A tryptophan, one helical turn from a tyrosine, was the landmark of this site on the RNA polymerase subunit sigma-70 from Gilvibacter. The binder was a helical miniprotein of 82 residues. All structures and binding effects described here were computed, and none was measured.

Target, possibly a single domain of the protein: MSNSADFTKLIKQHEGILYKLSNAYADRSEERQDLYQEMVYQLWKSFDSFKGNSSWSTWMYRVALNTAIKYLKLQKRKPDDQQLIPELHRIIEEQDALMDERTQYLYAQIRQLGEVNRAIVLLYLDGKSYEEIGQITGYSPSNIGTRLNRIKAQMRANKPQH

Starting binder: SKENEEEKEELLAIILIVYIIARRMEKKTKGGDKKKKKEAAKELKKLYKEVKKSGPNSSILEKIAEILSTVISSLSNGSIGL

Computed backbone of the complex, before any changes:
């Protein structure tokens, strides 16, 4: 019983991360809502598996990112199966409306990256060290640094000309 | 009533989280337990709308507590050892 109360508090404390991941790994509002819901569900299913060997944040990132990567890899079909939640849809649309143009362009650039590089960029922008990103993604800190340098160069090359 | 608005928004967020879990479990569940999860999700949606319109009060809070207890019990496959 107290497990469920702890879980809802944890999700509420970290819901911004779930929004960011849904935005980076899905483009359409319906898919973003579907991914958000699946991440919440997978976190719930895995909650008892948490052994305390890592922080809540690291565990949560690991589960949610794995869910988002699988979602992207399997998203060959559009699962519009009447599981949309109007209240969640409205919340996501409101968040989109508050997002400034520079942030919108950033997510458009991120969506062009491969599924692993999206995770690395998002974690880096969230202030994680190369070591922390390595703990979450399974890549070495050296490999992460190399990937980030390539991503930064690519994003500079794609900068809008006005 | 800024404190009431914060309490309202927190409760709405909690109800939505539990509703998401209930809906996903319903979709992945077969048989009679699916019907129970569907009814719990339906009640949670109703309570969400009531809280949004009228805010929390003792009658709504009692309903929310009863439904959350029921949904949490049906979702407790991952119970914590005591």
């Amino acid at each position: 019983m107290s497990n469920s109360a702890d879980f809802t508090k944890l999700i509420k404390q970290h819901e911004g991360i779930l929004y960011k991941l849904s935005n980076a790994y899905a483009d359409r509002s319906e898919e973003r809502q579907d991914l958000y819901q699946e991440m919440v569900y997978q976190l719930w299913k895995s909650f008892d598996s948490f052994k305390g060997n890592s922080s809540w944040s690291t565990w949560m990132y690991r589960v949610a990112l794995n869910t988002a990567i699988k979602y992207l890899k399997l998203q060959k079909r559009k699962p519009d199966d009447q599981q949309l939640i109007p209240e969640l849809h409205r919340i996501i649309e409101e968040q989109d409306a508050l997002m400034d143009e520079r942030t919108q362009y950033l997510y458009a650039q991120i969506r062009q990256l491969g599924e692993v590089n999206r995770a690395i960029v998002l974690l880096y922008l969230d202030g994680k060290s190369y070591e922390e990103i390595g703990q979450i993604t399974g890549y070495s800190p050296s490999n992460i640094g190399t990937r980030l340098n390539r991503i930064k160069a690519q994003m500079r090359a794609n900068k809008p000309q006005h | 009533s800024k404190e009431n608005e914060e309490e309202k928004e927190e409760l709405l967020a909690i109800i939505l989280i539990v509703y998401i879990i209930a809906r996903r479990m319903e979709k992945k569940t077969k048989g009679g337990d699916k019907k129970k999860k569907k009814e719990a999700a339906k009640e949670l949606k109703k309570l969400y709308k009531e809280v949004k319109k009228s805010g929390p009060n003792s009658s709504i809070l009692e309903k929310i507590a009863e439904i959350l207890s029921t949904v949490i019990s049906s979702l407790s496959n991952g119970s914590i050892g005591l």

The binder's first helix made most of the initial contacts. Its Ile17, Ile20 and Ile21 covered a largely nonpolar patch that included the target's Phe7, Ile11, Val40 and Trp44, while its Arg24 and Lys28 reached acidic residues near the target's Tyr41. Each variant was built on the incumbent, the best design up to then, and compared with it.

With K28N and Y48H, predicted binding was essentially unchanged. Binder residue 28 traded a salt bridge to the target's Glu38 and packing on Tyr41 for a hydrogen bond to Tyr41. On the binder's second helix, histidine lay against the target's Glu87 as tyrosine had. The salt bridge seemed replaceable, but the starting design remained the incumbent.

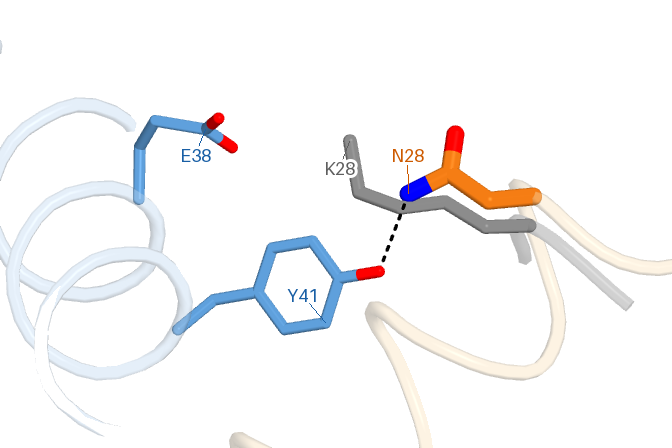
K28N beside the target's Glu38 and Tyr41, with the old side chain gray, the new one orange and target residues blue. Only one of the repeated predictions is pictured each time, with dashes for its possible hydrogen bonds; some don't hold up in repeat predictions, and the text doesn't count them.

R23L with R24P reduced predicted binding sharply, leaving no reliable placement on the target. The binder's Arg23 had hydrogen-bonded to the backbone of target Gln82, and its Arg24 had formed salt bridges with Asp34 and Glu38. Neither replacement could supply those interactions, and proline may also have distorted the helix. The pair was discarded.

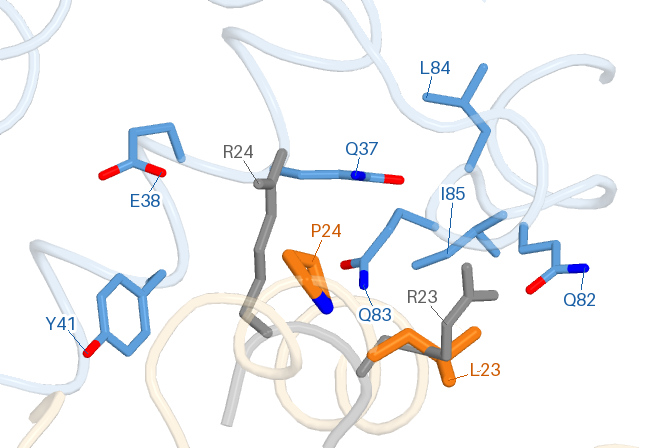
R23L and R24P with target residues including Gln37, Glu38, Tyr41 and Gln82.

I17Y and L75I improved predicted binding. The binder's Ile17 had rested on the target's Phe7, Thr8 and Ile11. Tyrosine left Phe7 but extended to Glu15, Tyr36 and Val40, hydrogen-bonding to Glu15 and Tyr36. A ring tipped with a hydroxyl plausibly suited this mix of nonpolar and polar neighbors. Binder Ile75 only grazed the target's Trp44, where leucine had packed, and the binder's Arg23 lost its bond to target Gln82. This variant became the incumbent.

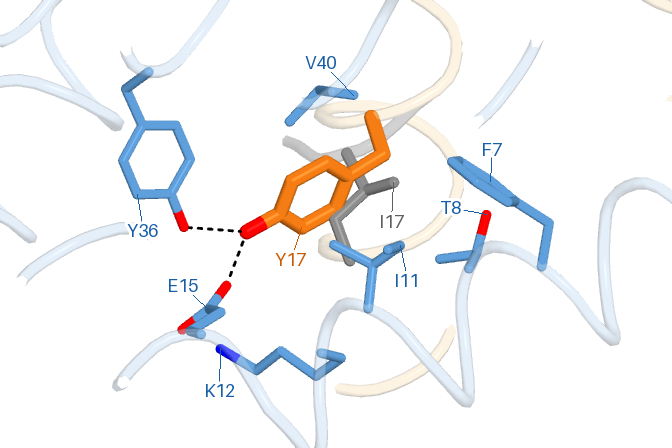
I17Y among target residues including Ile11, Glu15, Tyr36 and Val40.

For Y48N and I64M, predicted binding was reduced. The binder's Tyr48 had been packing against the target's Glu87 and hydrogen-bonding to it, and the shorter asparagine kept no stable contact. Binder residue 64, on the third helix, made none in either form. The binder shifted and its Tyr17 parted from the target's Tyr36, losses that a new salt bridge from binder Lys27 to target Asp34 apparently did not offset. Neither change was kept.

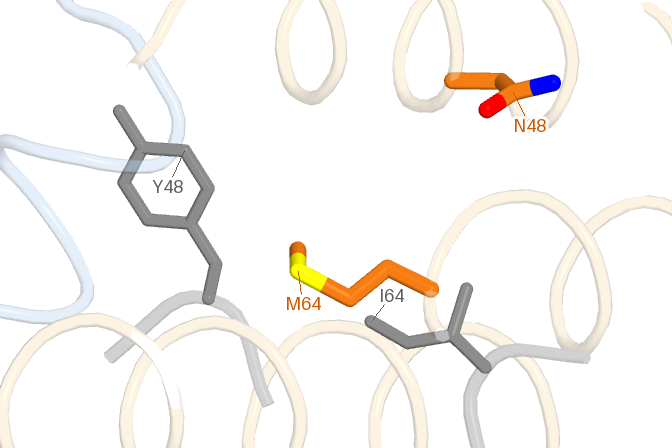
Y48N and I64M, with the old binder laid onto the new pose and no target residue near enough to draw.

K28Y and I75A came next, and predicted binding improved. In place of the lysine's salt bridge, binder Tyr28 hydrogen-bonded to the target's Glu38 and packed against both Glu38 and Tyr41, perhaps covering more surface while still giving the acid a partner. Binder Ala75 gave up a marginal contact with the target's Trp44, and the binder's Arg23 regained the backbone of target Gln82. Both changes were carried forward.

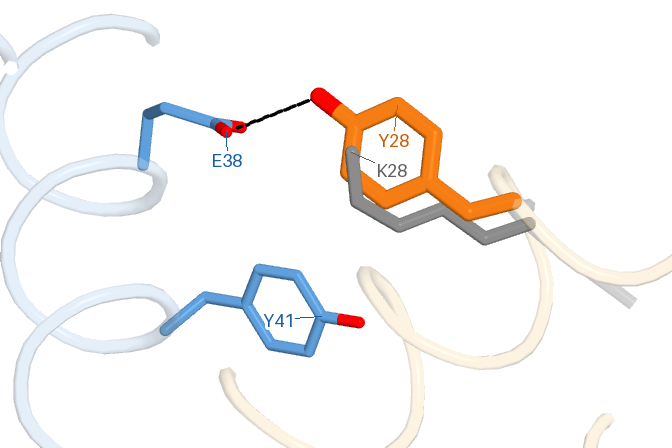
K28Y next to the target's Glu38 and Tyr41.

Under I20D and I64V, predicted binding was greatly reduced, and no dependable complex emerged. The binder's Ile20 had sat against the target's Gln37 and Val40, where burying a carboxylate would probably be costly. Its Ile64 had merely brushed the target's Met1, making the aspartate the likelier cause. The incumbent stood.

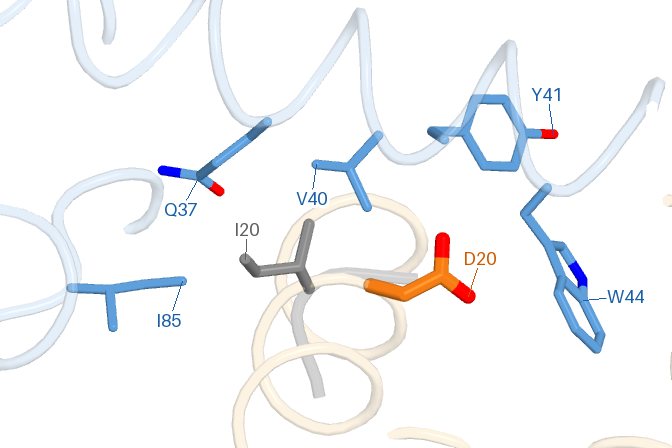
I20D laid onto the earlier pose, near the target's Gln37, Val40, Tyr41 and Trp44.

The pairing of V18I with I64V improved predicted binding and gave a new incumbent. Binder residue 18 had no lasting target contact before or after, and residue 64 lost only its faint touch on the target's Met1, so the contacts did not explain the gain. The presence of Val64 here did strengthen the case against Asp20 in the preceding variant.

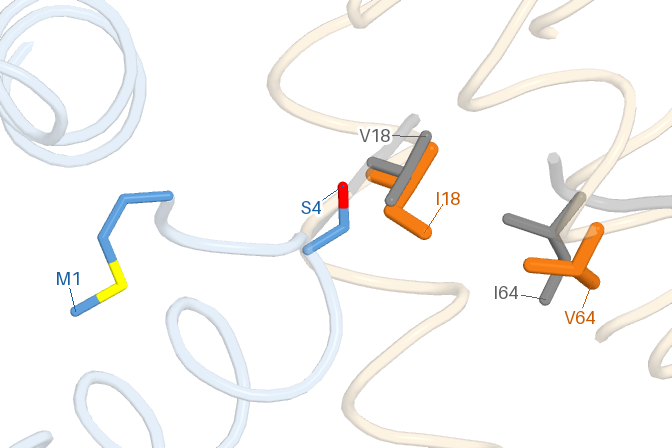
V18I and I64V with the target's Met1 and Ser4.

L16F plus Y19I left predicted binding much reduced. The binder's Leu16 had skimmed the target's Ile85, Glu87 and Ile91, and its Tyr19 had packed on Ile85. In a shifted pose, Phe16 instead met the target's Thr8, Ile11 and Val40, and Ile19 met Gln37 and Val40. The binder's Tyr17 lost packing on target Glu15 and Tyr36, suggesting that the new contacts came at the expense of better ones. The variant was dropped.

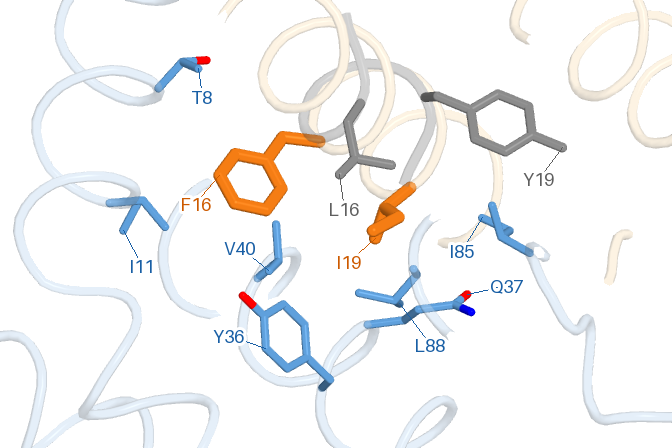
L16F and Y19I with target residues including Thr8, Ile11, Gln37, Val40 and Ile85.

After R24M and G81K, predicted binding was heavily reduced. The binder adopted a different pose, with its Met24 against the target's Tyr41 and Trp44. An uncharged side chain could not replace the arginine's salt bridges to target Asp34 and Glu38, which had probably helped position the helix. Binder residue 81, in a loop, had no steady target contact either way. The incumbent was retained.

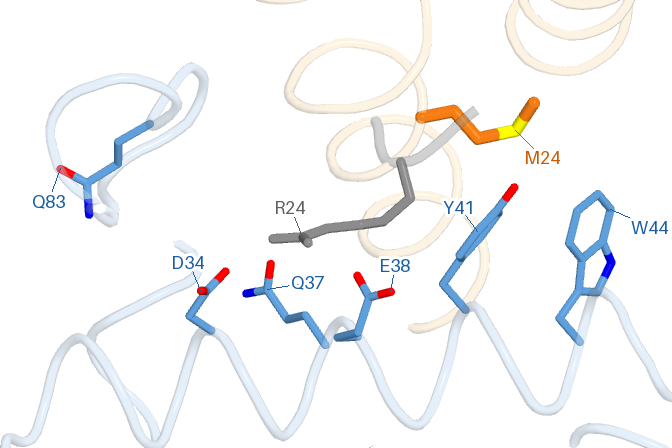
R24M with target residues including Asp34, Glu38, Tyr41 and Trp44.

Y17I and Y28K, both returns to starting residues, reduced predicted binding. Binder Ile17 went back to the target's Phe7, Thr8 and Ile11, without the hydrogen bonds to Glu15 and Tyr36. Binder Lys28 recovered its salt bridge to target Glu38 but no longer packed against that residue. This supported the tyrosines as a pair without separating their contributions, and both stayed.

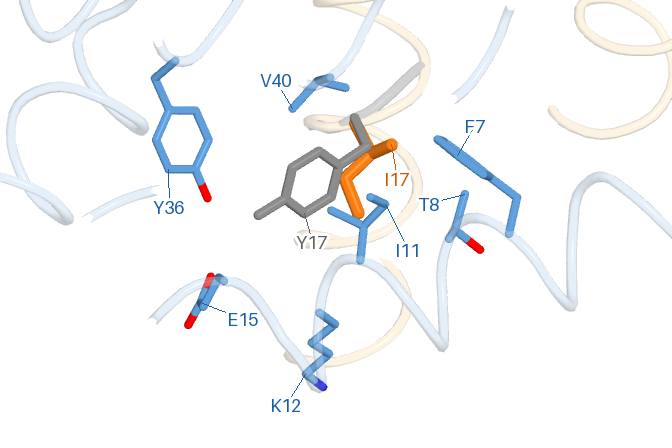
Y17I near target residues including Phe7, Thr8, Ile11, Glu15 and Tyr36.

With Y17L and M25L, the reduction in predicted binding was large. Binder Leu17 packed on the target's Thr8, Ile11 and Val40 but, like isoleucine, had no hydroxyl to offer Glu15 and Tyr36. Binder Leu25 still lay against the target's Tyr41, as methionine had, although the pose moved. The missing hydrogen bonds were a plausible cause, but the change at 25 could have contributed. Neither was adopted.

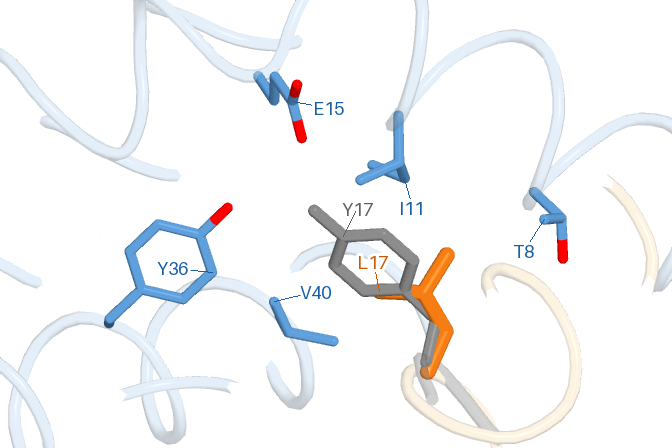
Y17L with the target's Thr8, Ile11, Glu15, Tyr36 and Val40.

R24K together with M25I also reduced predicted binding steeply. Despite its positive charge, binder Lys24 lost the salt bridges to the target's Asp34 and Glu38 and only brushed Tyr41, while binder Ile25 lost hold of Tyr41. The binder shifted, taking its Tyr28 off target Glu38 and its Ile72 off target Trp44. Arginine's longer reach and forked tip may have mattered as well as its charge. The incumbent held.

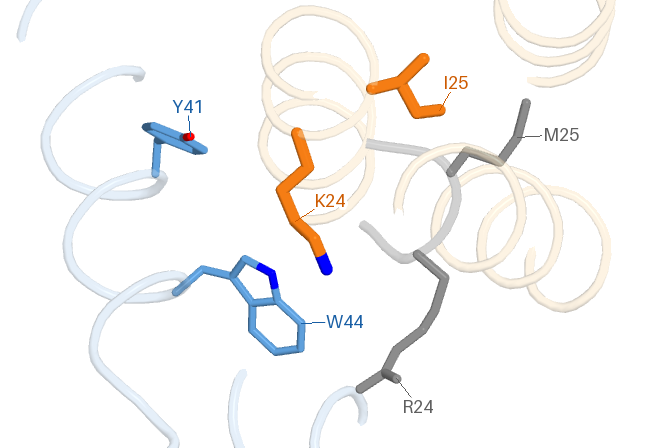
R24K and M25I by the target's Tyr41 and Trp44, with the old binder laid onto the new pose.

For I20Y with R24H, predicted binding was severely reduced, and the binder could not be placed with confidence. Tyrosine may have been too bulky where binder Ile20 had fitted against the target's Gln37 and Val40. Histidine, shorter than arginine and mostly neutral, was unlikely to bridge the target's Asp34 and Glu38. Both were rejected.

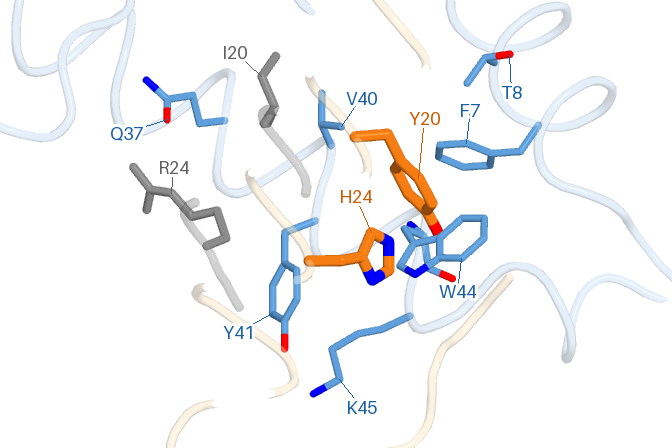
I20Y and R24H laid onto the earlier pose, near target residues including Gln37, Val40, Tyr41 and Trp44.

M25T and Y48E reduced predicted binding drastically, again with no trustworthy pose. Threonine was probably too short to reach the target's Tyr41 as binder Met25 had. Glutamate at binder position 48 would have faced the like-charged target Glu87, against which tyrosine had packed. Either could have been responsible, and the incumbent remained.

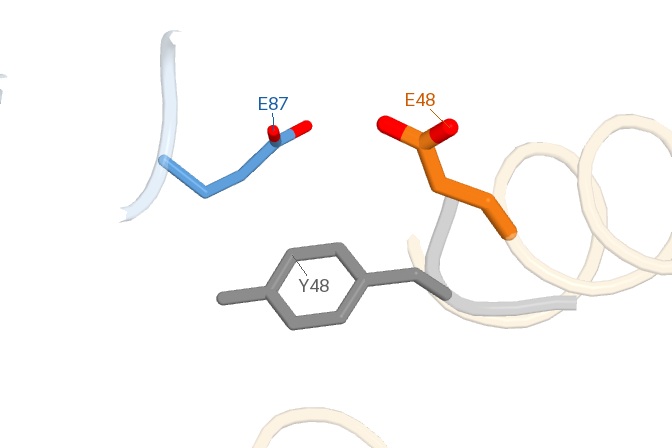
Y48E laid onto the earlier pose, beside the target's Glu87.

I14Y and L68T brought a large reduction in predicted binding. The binder's Ile14 had lightly touched the target's Thr8, and its Leu68 had packed on Ser4, but neither replacement kept a stable contact. As the pose shifted, binder Tyr17 lost packing on target Tyr36, and binder Arg23 left target Gln82 and Gln83. These peripheral residues may have helped seat the helices, and the changes were not kept.

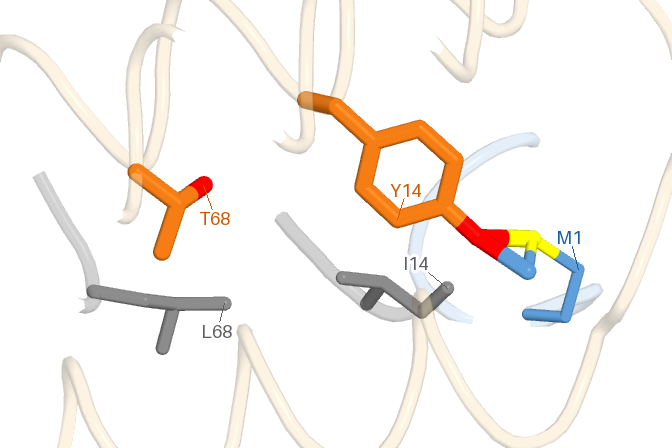
I14Y and L68T with the target's Met1, the old binder laid onto the new pose.

The best design overall was the incumbent formed by V18I and I64V, which also carried I17Y, K28Y and L75A relative to the start. Its predicted binding was greatly improved over the starting binder's, and its interface was modelled with confidence.

Final binder: SKENEEEKEELLAIILYIYIIARRMEKYTKGGDKKKKKEAAKELKKLYKEVKKSGPNSSILEKVAEILSTVISSASNGSIGL

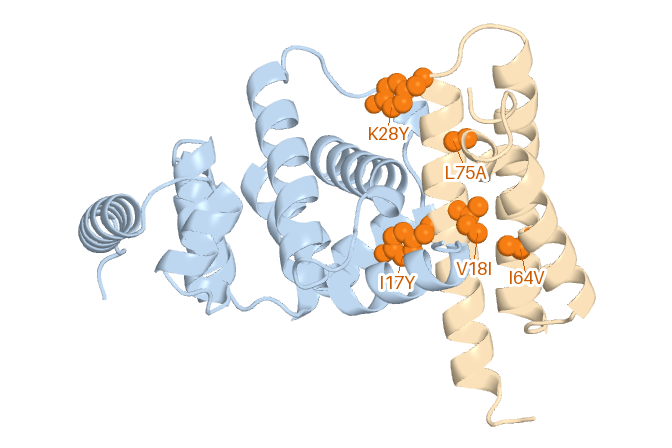
The final complex, with the target pale blue, the binder pale orange and side chains that differ from the start as orange spheres.

The predictions favored an interface carried by the binder's first helix: tyrosine at 17 to hydrogen-bond with the target's Glu15 and Tyr36, isoleucine at 20 against Gln37 and Val40, arginine at 24 spanning Asp34 and Glu38, and methionine at 25 and tyrosine at 28 against Tyr41. Around this core, binder Ile21 and Ile72 covered the target's Trp44, binder Tyr19 and Arg23 held the target's stretch from Gln82 to Ile85, and a ring at binder position 48 suited target Glu87. Binder position 75 needed no large side chain. Since changes came in pairs, the warnings were inferences, but the predictions argued against replacing the binder's Arg24 even with lysine, using an aliphatic residue at 17, putting charge or bulk at 20, or placing a short or acidic side chain at 48.